Engineer: The target is an SMI1/KNR4 family protein from Actinomycetes: MPVSFSSTGPALDAARLDELAGPGLPAEYWNFMLANNGGALRESAHLPDDSSGTSVRAFLTVDDPQGPAGYDLAHYLKSYAGRYPQGFLPIGVDGSGNLILLDTGYEQPGSVWFWDHEAEADEDEPPRTDNITKIAESFAQFIATLTTELTDAQEEYIRQAAAEATFTPGTYKQDEPFTFD

The starting nanobody, numbered sequentially, is: QVQLVESGGGLVQPGGSLRLSCAASGFKSRTYILGWFRQDPGKEREFVAALQTPVDITAYADSVKGRFTISRDNAKNTLYLQMNNPKPEDTAVYYCARIRDFFLADLVSNADYWGQGTQVTVSS

Structure prediction before any mutation:
């Protein structure tokens, strides 16, 4: 397993998952949730050779009493209702506001998609379909492909983005990443 | 285009309170991260607190946890920093900023829009 979790959700009741997400979830994801109940990664992970720049900070959890505003599935379902096309379940987040979506009936159930929040439709418009990209054929493939190792190209991209950042006076360095409460 | 305008700075006595505001406009996305940073003259700018919409996930620097509260107006794009029990070491210029990605690089280099800043002075 190239990724590891720093925390996972509490033991999950299968009936509760069915209640929130609907019955008939792709089996690989359903089994993952019953075994792991989402969780935060120790380090943000990404897909090698993915031009979309997909990264994952956490998989959404069910009924996590330690994180009321954190990565709770019910909270994301409510807050993002109607913002992505029908036939998807949000299953993960990155550090910038993008979603990882699981196809539950859109095109290829079980496939995993990236949802780009920067290209989202305006509030009174239907969800766009040109801001989603299939990034894995299955949930198991997605998990197995995630890595925390950067290629030379990815390191150069991160270096270039940091060099292009603009601020007024001073330089701030942070020794450790912050986590959301 | 994104614009951030801070207000509410001033002089405050230790143990008092002060509320900073950041009026935000021009966001393309309905999901964004706004934060407060601060800087003393001659020192590096440091992170204070951040809030991510729409779920309103918050984060705080250890030095302000329990004393400062970040929040926003649900009806408006206005970010607040409630500063309770300020200490002389909280004296700084406070900046509102939009953070693009909380985890890919250091927070200052991931902030792409900044306000002009507002001075907070805690009397000694």
């Amino acid at each position: 397993m190239p990724v590891s979790f720093s925390s996972t959700g509490p033991a999950l009741d299968a009936a509760r998952l069915d209640e929130l997400a609907g019955p008939g979830l792709p089996a690989e994801y359903w089994n993952f949730m019953l075994a792991n109940n989402g969780g935060a990664l120790r380090e943000s992970a990404h897909l090698p050779d993915d031009s979309s720049g997909t990264s994952v900070r956490a998989f959404l959890t069910v009924d996590d009493p330690q994180g009321p505003a954190g990565y709770d599935l019910a909270h994301y379902l409510k807050s993002y209702a109607g913002r992505y096309p029908q036939g998807f379940l949000p299953i993960g987040v990155d550090g910038s506001g993008n979603l990882i979506l699981l196809d539950t009936g859109y095109e290829q159930p079980g496939s995993v998609w990236f949802w780009d929040h920067e290209a989202e439709a305006d509030e009174d418009e239907p969800p766009r379909t040109d801001n989603i990209t299939k990034i894995a054929e299955s949930f198991a493939q997605f998990i197995a492909t995630l890595t925390t190792e950067l290629t030379d190209a990815q390191e150069e991209y991160i270096r270039q983005a940091a060099a292009e950042a603009t601020f007024t006076p001073g330089t701030y360095k942070q020794d450790e990443p912050f986590t959301f409460d | 285009q994104v614009q951030l305008v801070e207000s509410g700075g001033g002089l405050v006595q230790p143990g008092g309170s002060l509320r900073l505001s950041c009026a935000a406009s021009g966001f393309k996305s309905r999901t964004y991260i706004l934060g407060w940073f601060r800087q003393d003259p001659g020192k590096e700018r440091e992170f204070v607190a951040a809030l991510q919409t729409p779920v309103d996930i918050t984060a705080y620097a250890d030095s302000v946890k329990g004393r400062f509260t970040i929040s926003r107006d649900n009806a408006k794009n206005t970010l607040y920093l409630q500063m309770n029990n300020p200490k002389p070491e909280d004296t700084a210029v406070y900046y509102c900023a939009r953070i693009r990605d909380f985890f890919l690089a250091d927070l200052v280099s991931n902030a792409d829009y900044w306000g002009q800043g507002t001075q907070v002075t805690v009397s000694s």

Analyst: Every structure and binding outcome here is a computed prediction, not a measurement.

Engineer: The binder's Arg30, in CDR1, forms a salt bridge with target Glu120 and packs against Glu123 and the like-charged Arg83. Would R30N likely compromise the hold?

Analyst: Yes, severely, by prediction. No reliable pose emerges. Short, neutral asparagine probably cannot replace arginine's reach toward those glutamates.

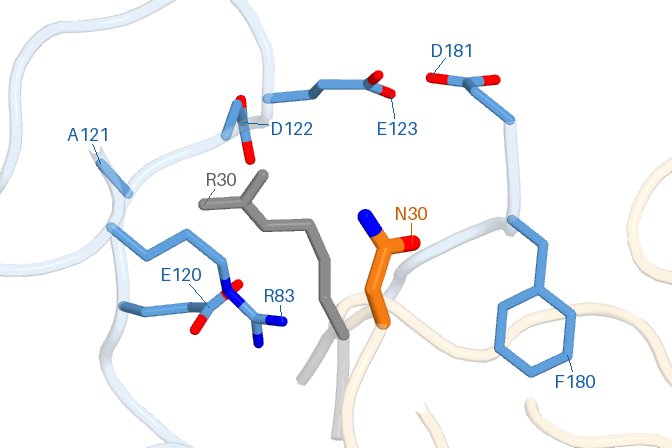
R30N near target Arg83, Glu120 and Glu123, with the old side chain gray, the new one orange and target residues blue. Only one of the repeated predictions is pictured each time, with dashes for its possible hydrogen bonds; only those that persist from model to model count as bonds in the text.

Engineer: Ala59, in CDR2, rests against target Phe180. Does A59E retain less predicted affinity than the parent?

Analyst: No, it holds more, and becomes the parent. The pose shifts, Glu59 finds no lasting partner, and binder Ile57 leaves target Gly70. The contacts don't explain the gain.

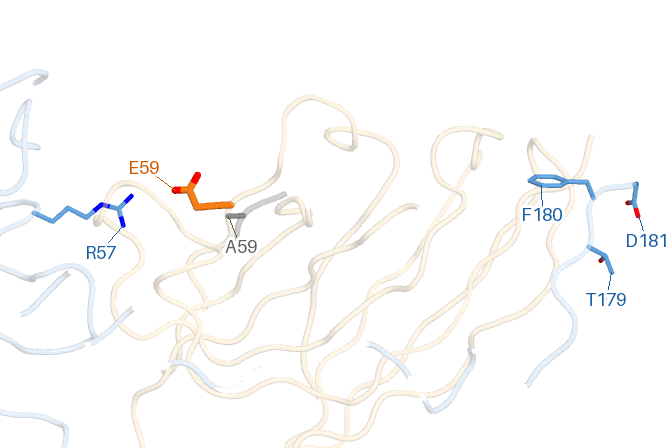
A59E near target Arg57, Phe180 and Asp181.

Engineer: Ile33, in CDR1, packs against target Ser96. My colleague expects I33S to bind more poorly. Is that so?

Analyst: Yes, predicted binding falls. Ser33 only grazes target Gly95, and although binder Gln52 gains a hydrogen bond to that backbone, isoleucine's nonpolar bulk is probably missed.

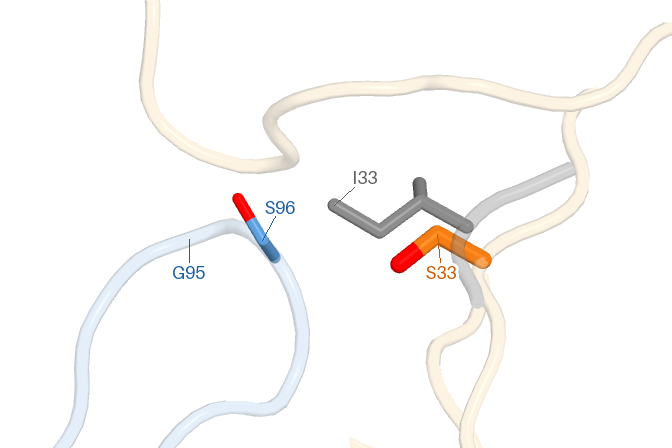
I33S beside target Gly95 and Ser96.

Engineer: Thr31, in CDR1, hydrogen-bonds to target Arg83, touches Gly97 and His117, and bonds to His117 through its backbone. Would G at this position, T31G, disrupt predicted binding?

Analyst: No, it looks undisturbed, and the parent stays. Gly31 keeps the backbone bond. Binder Ser29 loses its bonds to His117, but new packing of binder Arg30 on Glu120 and Val55 on Tyr80 may compensate.

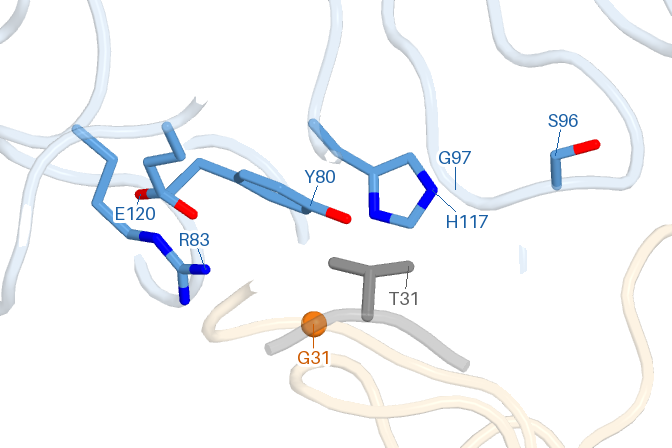
T31G among target Tyr80, Arg83 and His117.

Engineer: Ser29, in CDR1, packs on target His117 and hydrogen-bonds to its side chain and backbone. Does S29P weaken or strengthen predicted binding?

Analyst: Neither; it's steady, so serine stays. Pro29 merely brushes target His117 and Glu118, while binder Thr31 gains a hydrogen bond to Tyr80. Serine's bonds appear dispensable.

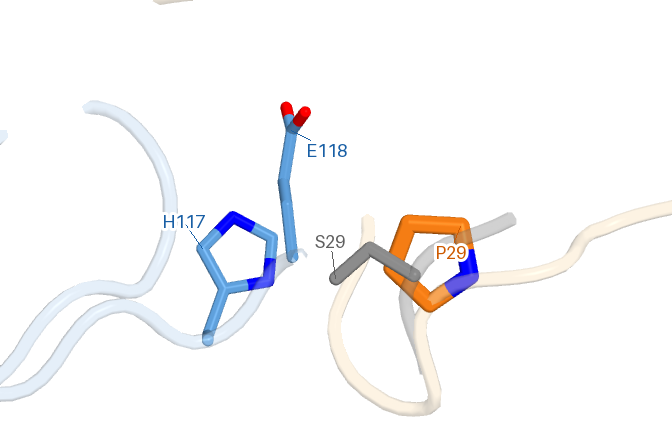
S29P beside target His117 and Glu118.

Engineer: Does S29I, replacing that same partner of target His117, tend to improve or spoil predicted binding?

Analyst: It spoils it badly, leaving no credible pose. Since proline is tolerated, lost hydrogen bonds are an unlikely cause. The larger, branched isoleucine may not fit.

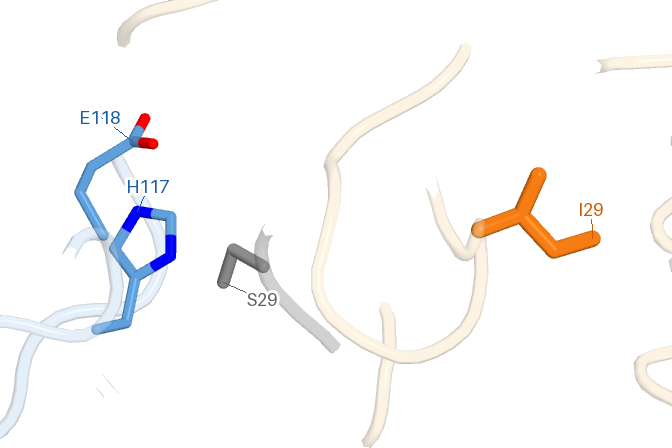
S29I laid onto the parent's pose, beside target His117 and Glu118.

Engineer: Val55, in CDR2, packs on target His75 and Tyr76, while Ser109, in CDR3, skims Ala161, Ala162 and Ala165. Would V55F/S109L likely compromise the hold?

Analyst: Yes, the predicted loss is large, and no dependable pose forms. Phenylalanine might crowd the target helix, but both residues grow, and neither can be blamed alone.

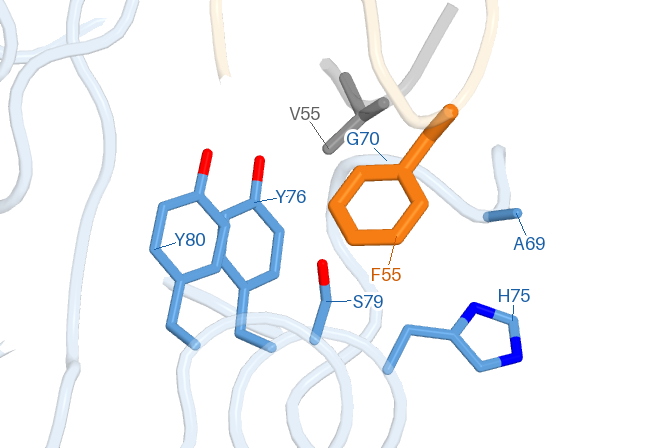
V55F near target His75, Tyr76 and Tyr80.

Engineer: In this parent, Arg30 keeps its earlier contacts and hydrogen-bonds to the backbone of target Ala121. Does R30K retain less predicted affinity?

Analyst: Yes, it retains less. Lys30 stays against target Arg83 but loses Glu120, Ala121 and Glu123. Positive charge alone seems insufficient without arginine's broad, hydrogen-bonding guanidinium group.

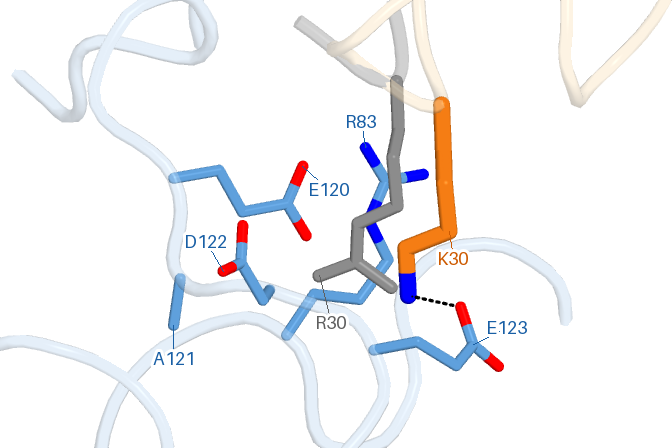
R30K near target Arg83, Glu120 and Ala121.

Engineer: My colleague thinks R30P, replacing that same arginine at target Glu120, binds more poorly. Do the predictions agree?

Analyst: Yes, by a wide margin. Pro30 touches target Arg83, Glu120 and Glu123 but cannot form the salt bridge. Binder Ser29 and Thr31 gain hydrogen bonds to Glu120, apparently a poor substitute.

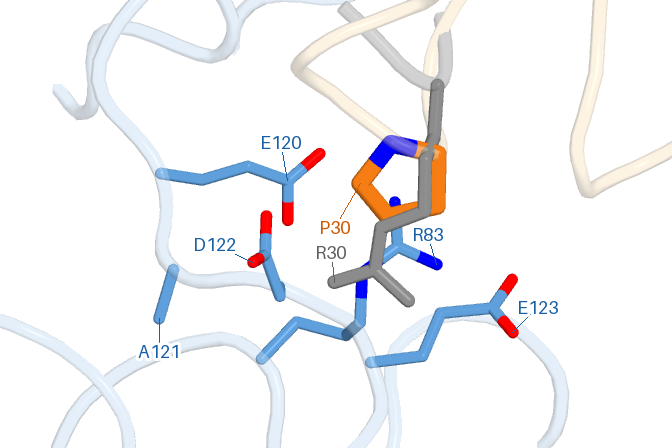
R30P near target Arg83, Glu120 and Glu123.

Engineer: Back at Ile33, which lies against target Ser96, would I33V disrupt predicted binding?

Analyst: Yes, it weakens. Val33 still touches Ser96, but binder Asp101 now sits near the like-charged target Asp94. With serine also worse, isoleucine's full size probably matters.

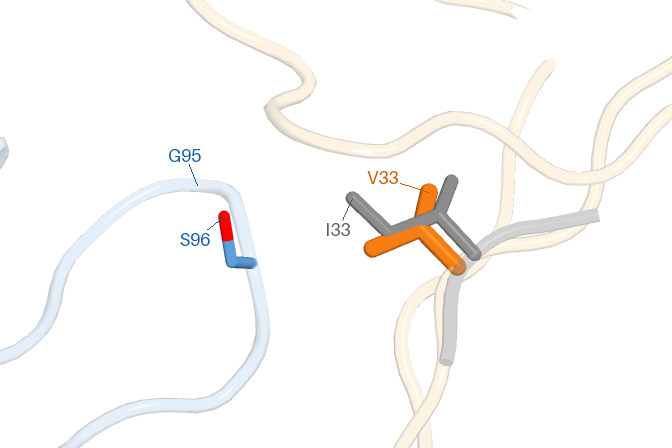
I33V beside target Gly95 and Ser96.

Engineer: Asp106, in CDR3, has no stable target contact. Does D106Q weaken or strengthen predicted binding?

Analyst: It strengthens it, and joins A59E in the parent. Gln106 has no regular partner either, but the pose shifts and binder Arg30 packs onto target Glu120. Removing a negative charge may suit this acidic target, though A59E adds one and also helps.

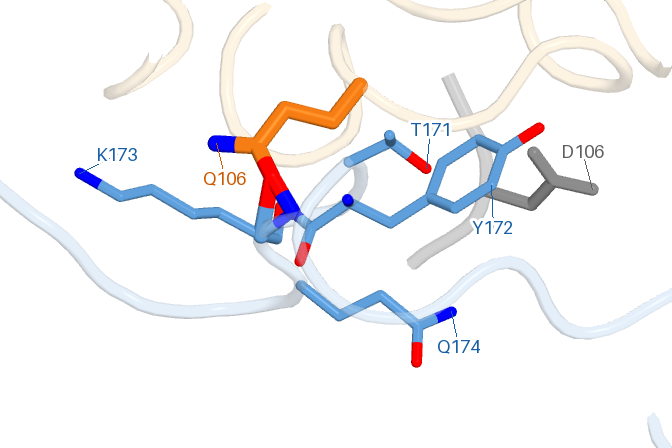
D106Q near target Tyr172, Lys173 and Gln174, with the old binder laid onto the new pose.

Engineer: Pro54, in CDR2, packs on target Ser79 and Tyr80, while Leu107, in CDR3, now lacks a consistent contact. Does P54S/L107N tend to improve or spoil predicted binding?

Analyst: It tends to improve it, so both carry forward. Ser54 packs on target Tyr80 and hydrogen-bonds to Arg83, while Asn107 has no steady partner. Binder Thr31 gains a bond to Tyr80 and the Val55 backbone one to His75, though Ser29 loses its bonds to His117. Closer polar pairing along the helix may help, but neither mutation is isolated.

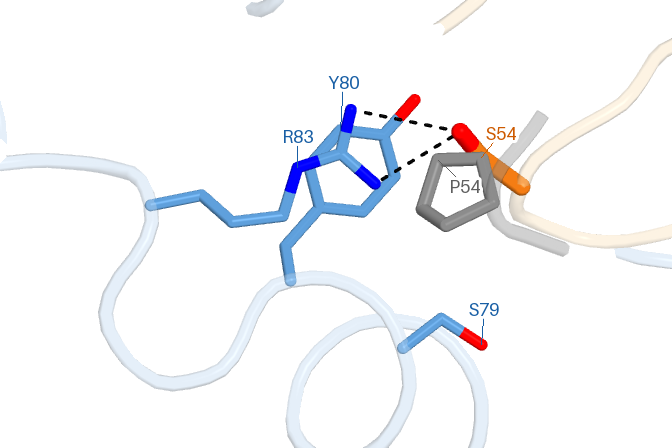
P54S beside target Ser79, Tyr80 and Arg83.

Engineer: With Ser54 now touching target Tyr80 and bonding to Arg83, would S54E likely compromise the hold?

Analyst: Yes, the modelled hold is far weaker. Glu54 makes a salt bridge with Arg83, yet both it and binder Val55 lose their packing on Tyr80. The longer side chain probably displaces the loop.

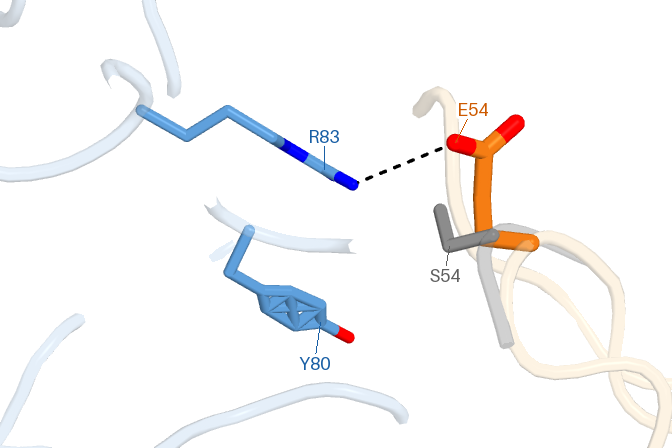
S54E beside target Tyr80 and Arg83.

Engineer: Phe103, in CDR3, packs against target Arg57, Tyr71, Asp94 and Gly95. Does F103Q retain less predicted affinity than the parent?

Analyst: Yes, it retains less. Gln103 keeps Arg57 and Tyr71, even hydrogen-bonding to the tyrosine, but loses Asp94 and Gly95. A flat aromatic ring probably fills this site better.

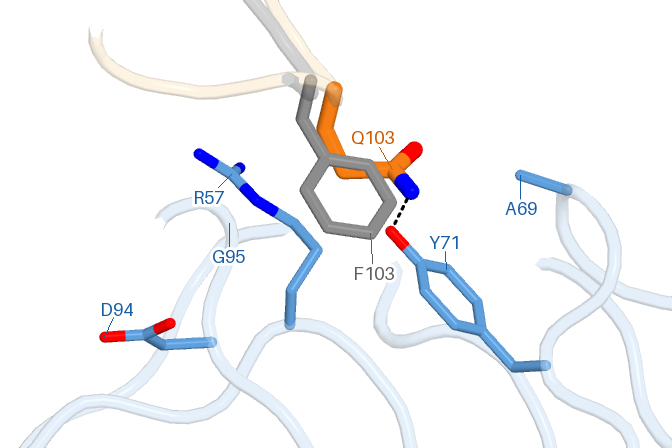
F103Q among target Arg57, Tyr71, Asp94 and Gly95.

Engineer: My colleague expects poorer binding from S54G, at the serine contacting target Tyr80 and Arg83. Is that true?

Analyst: The prediction agrees. Gly54 only brushes target Ser79, and binder Thr31 loses its bond to Tyr80. Taken with glutamate, this suggests the site suits a small polar side chain.

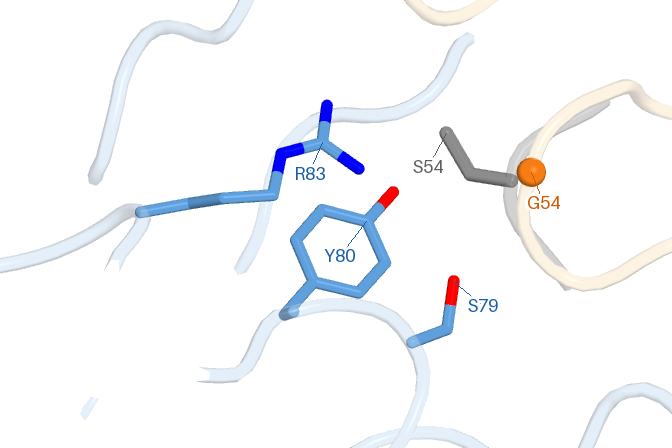
S54G beside target Ser79, Tyr80 and Arg83.

Engineer: Asp101, in CDR3, rests on target Gly95. Would D101S disrupt predicted binding?

Analyst: Yes, binding drops in the model. Ser101 makes only glancing contact with target Asp94 and Gly95. Aspartate's packing, or its shaping of CDR3, may outweigh any repulsion from Asp94.

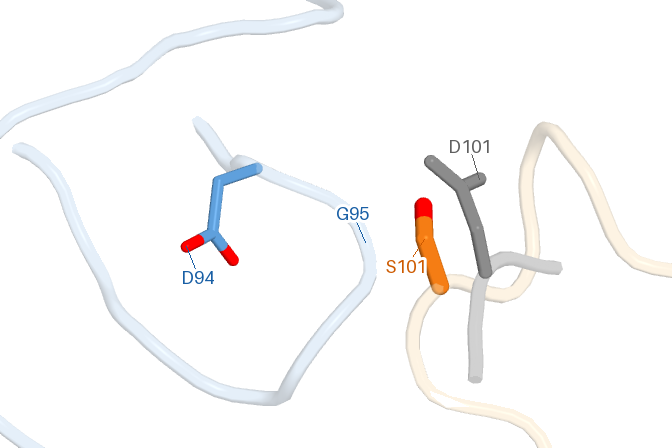
D101S beside target Asp94 and Gly95.

Engineer: Arg100, in CDR3, lightly touches target Gly95 and Ser96. Does R100Y weaken or strengthen predicted binding?

Analyst: Neither, so the parent stays. Tyr100 touches the same residues just as lightly, suggesting this side chain contributes little.

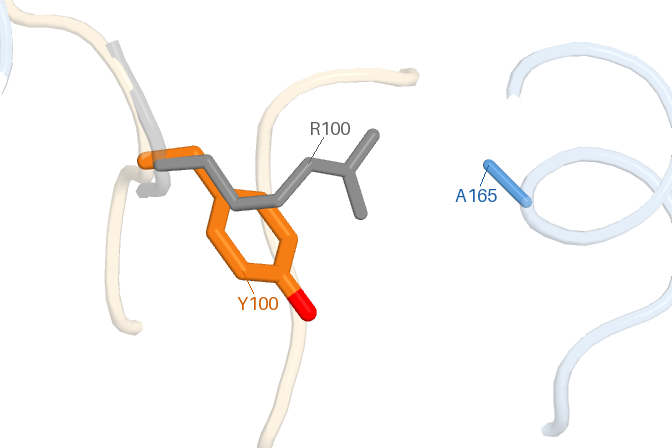
R100Y shown with target Ala165.

Engineer: Which design is best overall?

Analyst: The one carrying P54S/A59E/D106Q/L107N, predicted to bind far better than the start, with a confidently modelled interface: QVQLVESGGGLVQPGGSLRLSCAASGFKSRTYILGWFRQDPGKEREFVAALQTSVDITEYADSVKGRFTISRDNAKNTLYLQMNNPKPEDTAVYYCARIRDFFLAQNVSNADYWGQGTQVTVSS

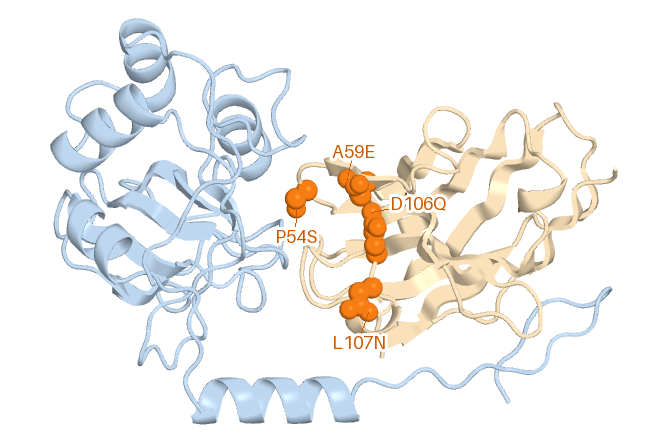
The final complex, with the target pale blue, the binder pale orange and side chains differing from the start as orange spheres.

Engineer: What does this target want from a binder?

Analyst: In CDR1, the predictions favor Arg30 reaching target Glu120, and a full-sized Ile33 against Ser96. In CDR2, they favor small, polar Ser54 at target Tyr80 and Arg83, with Val55 lying along the same helix. In CDR3, they favor Asp101 on target Gly95, whose backbone bonds to that of binder Phe102, and aromatic Phe103 spanning target Arg57, Tyr71, Asp94 and Gly95. Glu59 and Gln106 help without steady contacts, while binder positions 31 and 100 tolerate the changes tried.

They disfavor replacing Arg30, shrinking residues 33 or 101, isoleucine at 29, glutamate or glycine at 54, and enlarging 55 and 109 together. As S54E and F103Q suggest, a new polar bond may not repay lost packing.